Target, a Cupin 2 conserved barrel domain-containing protein from Intrasporangiaceae: MAEGISIGGRPAEDAPAPWEAIPSEPGAPAVVDLTAYGEGLLAQARADARGKASAPVLKSERQRALLVALTVGAGLAEHSSPPAASLHVLSGRFRLYAGDVEWICGPGQLVAIPPERHAVDCLEDGVFLLTVTPPARS

Starting binder, a nanobody: QVQLVESGGGLVRTGGSLRLSCAASGSTFGLVTAKWYRQAPGLQREWIATIYGDGSTDYASSVEGRFTGSRENEETVYLYLNNLEPEDTAVYYCEVFILGEIDSYWGQGTQVTVSS

The site on the target combines strands, carrying Lys52, Ser54, Pro56, Arg64, Leu66, Val68 and Val132, with loops that include Arg50, His79 to Pro82, Arg117 and Pro135 to Ser138. Residues are numbered sequentially along each chain, not by an antibody scheme. All structures and binding effects here are computed, not measured. Each round makes replacements in the nanobody and compares the variant with the parent, the best design so far.

## Round 1

What does Thr33Glu do in CDR1?

Result: The modelled interface improves, and this variant becomes the parent. Threonine hydrogen-bonds to target Ser80. Glutamate keeps that bond, reaches the serine's backbone too, and forms a salt bridge with target Arg117. Its length and charge probably outweigh the losses: binder Tyr52 and Asp58 give up their polar links to Arg117, which now lies near binder Lys35.

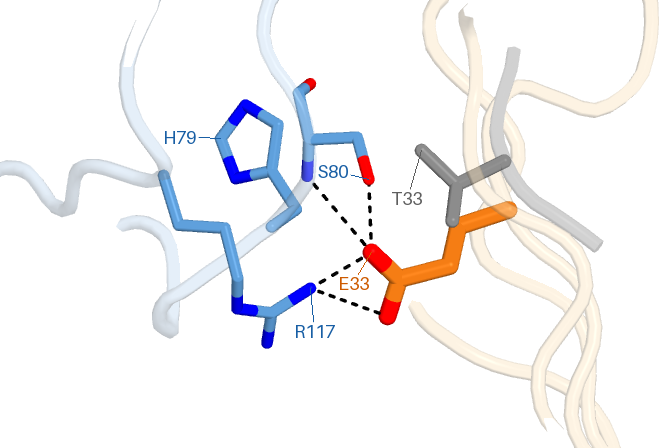
Thr33Glu beside target His79, Ser80 and Arg117, with the old side chain gray, the new one orange and target residues blue. Throughout, dashed lines are the polar contacts of just the one model drawn; a bond that most other predictions lack is treated as absent in the text.

## Round 2

How does Asp54Ser fare in CDR2?

Result: It scores far below the parent. The aspartate has no steady contact with the target, yet the variant cannot be placed reliably. The contacts do not explain this.

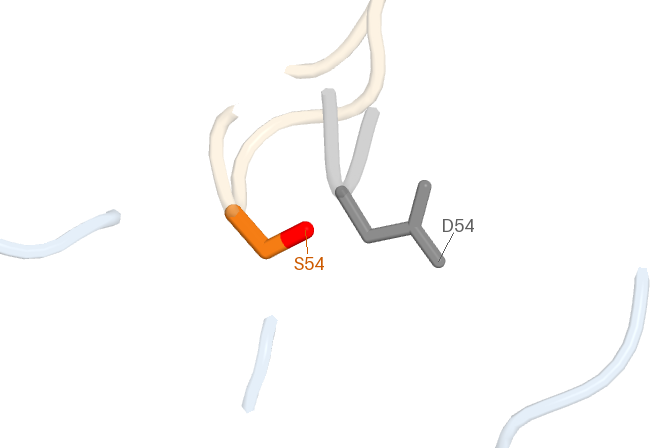
Asp54Ser, with no target residue near enough to draw.

## Round 3

What happens when Phe29Leu/Tyr52Arg/Ile102His alters all three CDRs?

Result: The predicted effect is strongly negative, with no dependable binding position. In the parent, Phe29 lies against the target's Pro56, Lys59 and Arg64 to Leu66, Tyr52 against its Arg117, and Ile102 against its Lys52, Val68 and Leu76. A smaller side chain, a like charge and a polar ring could each hurt in these respective places, but their effects cannot be separated.

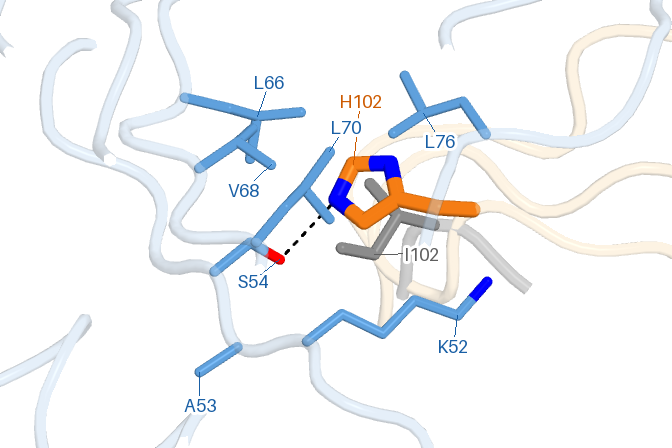
Ile102His among target Lys52, Ser54, Val68 and Leu76.

## Round 4

Does Ser56Asp in CDR2 make a difference?

Result: It scores about level with the parent, which stays. Neither side chain touches the target consistently, so the added charge seems to find no partner.

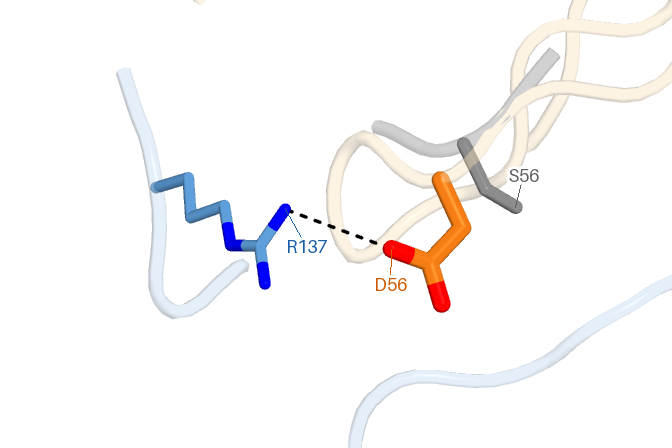
Ser56Asp with target Arg137.

## Round 5

Where does Val32Phe/Glu33Thr/Gly100Ala, in CDR1 and CDR3, take the design?

Result: The modelled interface deteriorates. Val32 rests on target Ser80, whereas Phe32 finds no stable contact. Thr33 only grazes that serine and cannot form the salt bridge to target Arg117. Ala100 keeps glycine's backbone hydrogen bond to target Ser54. The CDR1 changes are the likelier causes, though none is isolated here.

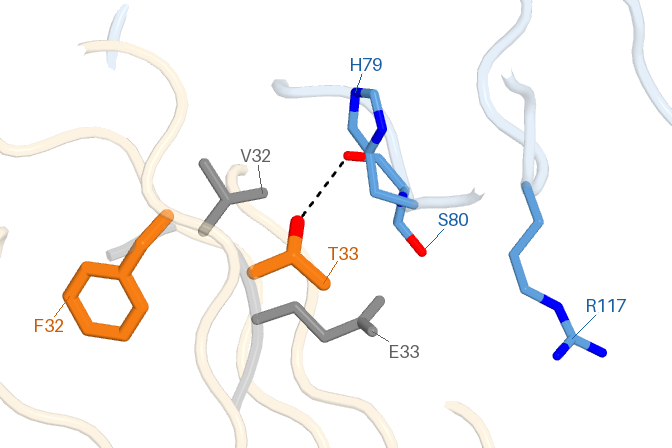
Val32Phe and Glu33Thr near target His79, Ser80 and Arg117.

## Round 6

What comes of Val32Leu in CDR1?

Result: The predicted effect is positive, giving a new parent. Where valine touches target Ser80, the longer leucine reaches target Pro82, whose ring suits a nonpolar partner. New hydrogen bonds also join binder Thr28 to target Lys59, and binder Gly53 and Arg71 to the backbone of target Ala136. Leucine may help seat the surrounding surface.

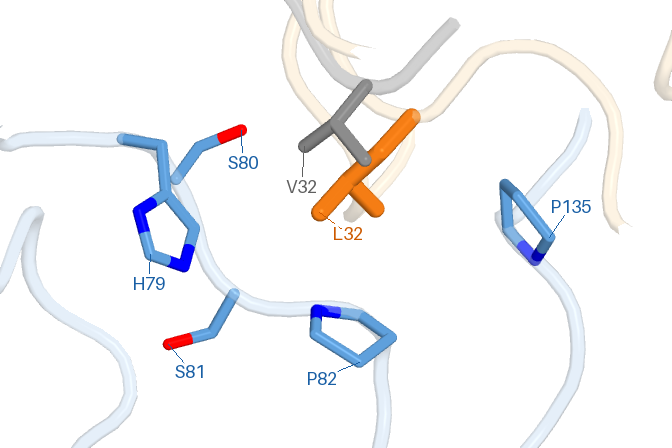
Val32Leu beside target Ser80, Pro82 and Pro135.

## Round 7

How does the design respond to Thr28Ser/Phe29Leu/Phe97Met in CDR1 and CDR3?

Result: It scores far below the parent, and its position on the target becomes uncertain. Thr28 and Phe29 both cover target Pro56 in the parent, while Phe97 leans on target His79. Losing a methyl group and both aromatic rings plausibly erodes this packing, but no single replacement can be blamed.

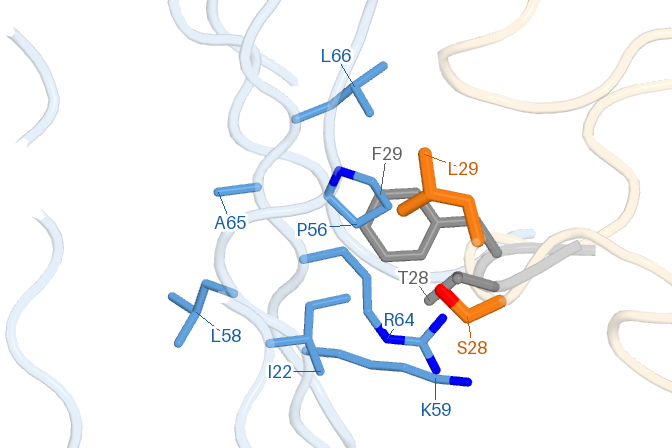
Thr28Ser and Phe29Leu near target Pro56, Lys59 and Leu66, with the variant laid onto the parent's pose.

## Round 8

What follows from Leu99Tyr in CDR3?

Result: The modelled interface deteriorates sharply, leaving no convincing arrangement. Leucine nestles against target Leu66 and Val132. Tyrosine's rigid ring and polar hydroxyl may fit this aliphatic patch poorly.

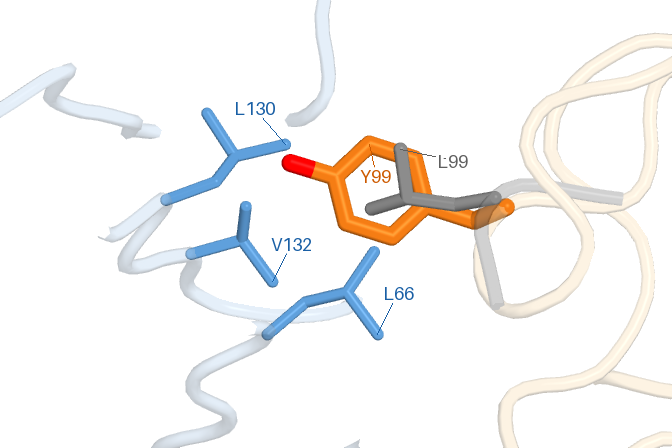
Leu99Tyr facing target Leu66, Leu130 and Val132.

## Round 9

How does Leu32Met/Tyr52Glu/Phe97Leu, spread across the CDRs, compare?

Result: The predicted effect is strongly negative, and the binder has no reliable placement. The original residues lie against the target's Pro82, Ser80 and His79, respectively. Changing all three may disrupt the fit to this one loop, though their separate roles are unresolved.

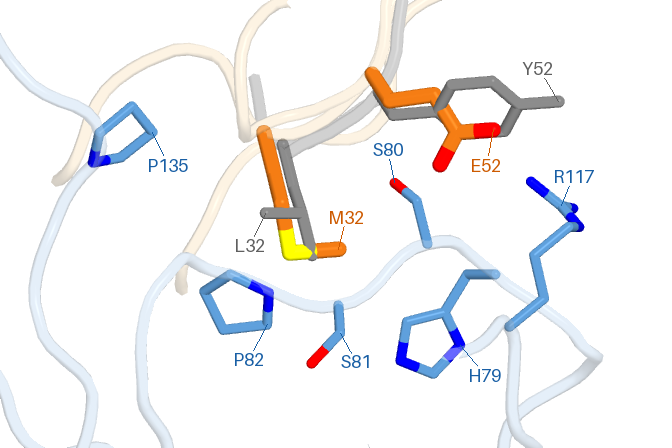
Leu32Met and Tyr52Glu near target Ser80, Pro82 and Arg117.

## Round 10

What is the effect of Asp103Val in CDR3?

Result: The variant scores far below the parent and lacks a trustworthy pose. Aspartate forms a salt bridge with target Arg50, which nonpolar valine cannot do.

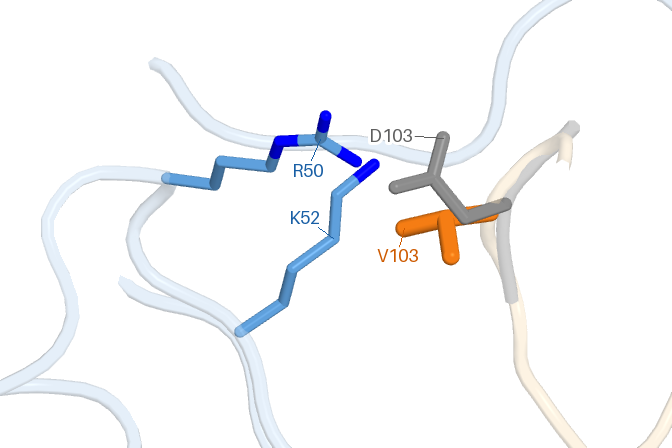
Asp103Val beside target Arg50 and Lys52.

## Round 11

And Asp103Tyr, at the same position?

Result: The predicted effect is again strongly negative, with the pose in doubt. Tyrosine offers bulk and a hydroxyl but no charge for target Arg50. That two such different side chains both fall short suggests the acid matters.

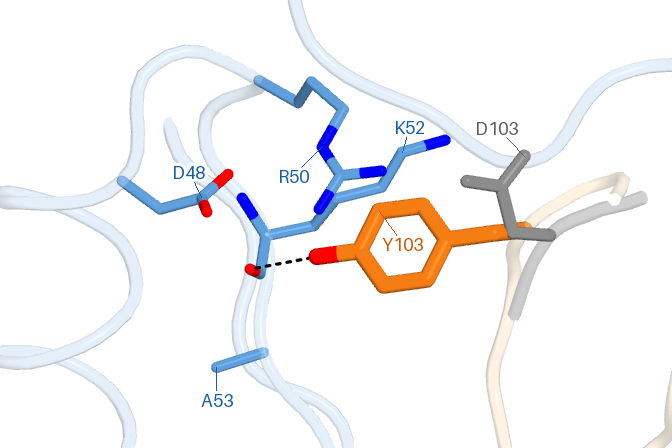
Asp103Tyr near target Asp48, Arg50 and Lys52.

## Round 12

What does Glu33Thr do on its own?

Result: The modelled interface deteriorates greatly. Threonine still hydrogen-bonds to target Ser80, but loses the bond to its backbone and the salt bridge to target Arg117. Binder Arg71 also releases target Ala136. This mirrors round 1 and supports a long, acidic side chain here.

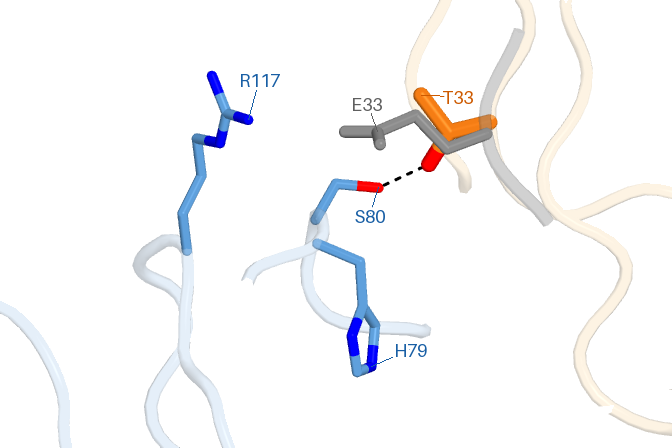
Glu33Thr with target His79, Ser80 and Arg117.

## Round 13

How does Gly53His/Gly100Tyr/Glu101Gln play out in CDR2 and CDR3?

Result: It scores below the parent, and the nanobody binds differently in the model. Gly53 bonds through its backbone to target Ser80 and Ala136, whereas His53 meets target Ala77 and His79. Tyr100 trades glycine's bond to target Ser54 for contacts including target His79, Pro82 and His118. Gln101 makes a backbone bond to target Arg64, where Glu101 hardly touches the target. Bulk in place of the glycines may force the shift, and the new contacts apparently do not compensate.

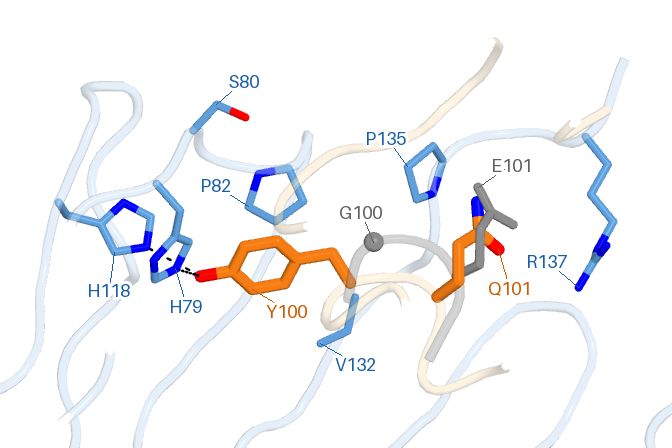
Gly100Tyr and Glu101Gln near target His79, Pro82 and His118, with the parent laid onto the variant's pose.

## Round 14

What does Lys35Gln bring to CDR1?

Result: The predicted effect is strongly negative, and no clear pose emerges. Lys35 sits near target Arg117, so removing its like charge might seem helpful. The contacts leave this outcome unexplained.

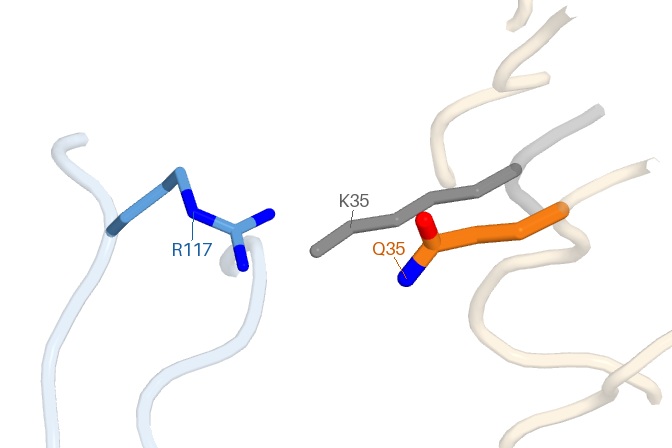
Lys35Gln near target Arg117.

## Round 15

How does Phe29Trp in CDR1 perform?

Result: It scores far below the parent. Tryptophan keeps phenylalanine's contacts with target Pro56 and Arg64 to Leu66 but loses target Lys59. Binder Thr28 also comes off Pro56, and binder Arg71 off target Pro135. The larger ring probably displaces its neighbors.

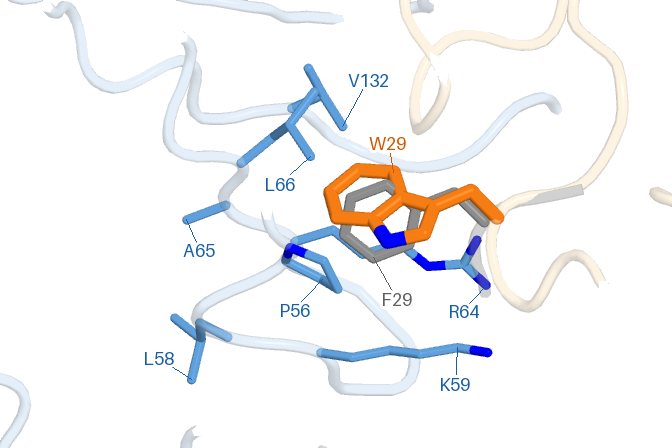
Phe29Trp among target Pro56, Lys59, Arg64 and Leu66.

## Round 16

What does Gly53Ser change in CDR2?

Result: The predicted effect is roughly neutral, and the parent stays. Glycine's backbone bonds to target Ser80 and Ala136 give way to a hydrogen bond with the backbone of target Ser81. Binder Tyr52 and Arg71 lose some contacts, so the new bond may simply offset the losses.

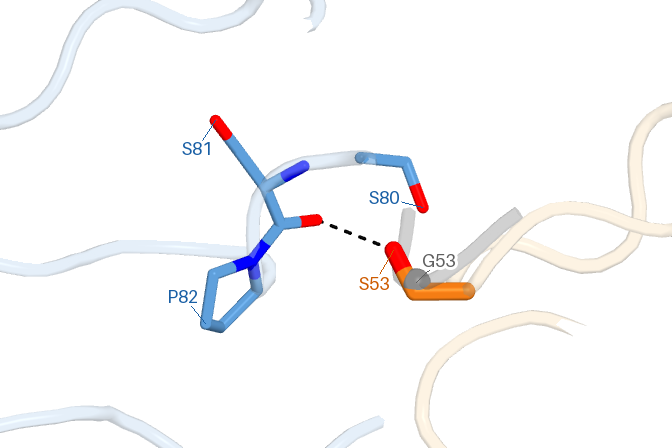
Gly53Ser beside target Ser80, Ser81 and Pro82.

## Round 17

What happens with Tyr52Gly/Asp54Ser/Ile102Val in CDR2 and CDR3?

Result: The modelled interface improves, and these replacements are kept. Gly52 only brushes target Ser80, on which tyrosine rests. Binder Ser54 retains the backbone bond that Asp54 makes to target Ser81 in this parent. Val102 loses target Ala53 but keeps isoleucine's other contacts. Binder Glu33 now packs against target His79 and Ser80, while giving up its bond to the serine's side chain.

Removing tyrosine may let the loops settle closer, but no replacement can take sole credit. Asp54Ser scores far below its parent in round 2, so its effect seems to depend on its surroundings.

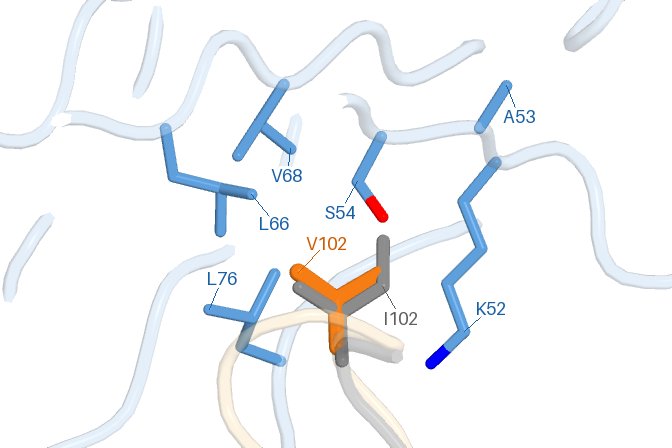
Ile102Val among target Lys52, Ser54, Val68 and Leu76.

## What the target favors

The best design carries Val32Leu/Thr33Glu/Tyr52Gly/Asp54Ser/Ile102Val. It scores far above the start, and its interface is predicted with confidence.

Final sequence: QVQLVESGGGLVRTGGSLRLSCAASGSTFGLLEAKWYRQAPGLQREWIATIGGSGSTDYASSVEGRFTGSRENEETVYLYLNNLEPEDTAVYYCEVFILGEVDSYWGQGTQVTVSS

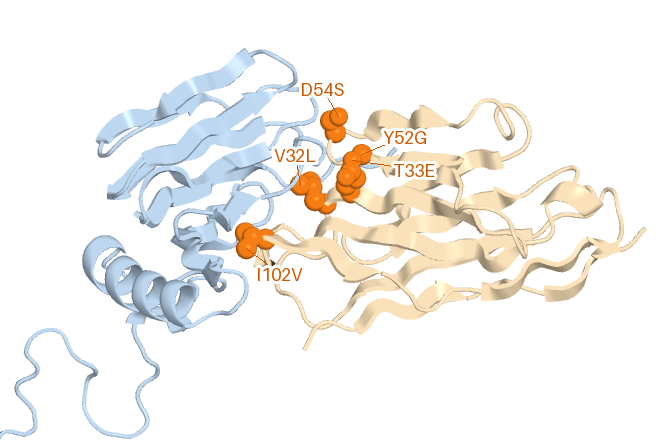
The final complex, with the target pale blue, the binder pale orange and side chains that differ from the start as orange spheres.

The predictions favor acidic binder residues opposite the target's arginines: Glu33 for Arg117 and the nearby Ser80 backbone, and Asp103 for Arg50. Binder Glu74 pairs with target Arg64 as well, though it is never varied.

They also favor closely sized hydrophobic side chains: binder Phe29 by target Pro56 and Leu66, Leu32 on target Pro82, and Leu99 on target Leu66 and Val132. Binder Val102 against target Val68 and Leu76, and Phe97 on target His79, complete the packing, though neither is tested alone. Small residues at binder positions 52 to 54 and 100 accompany backbone hydrogen bonding to the target.

The predictions argue against removing the acid at binder position 33 or 103, placing tryptophan at 29 or tyrosine at 99, and replacing Lys35 with glutamine merely because its charge looks misplaced.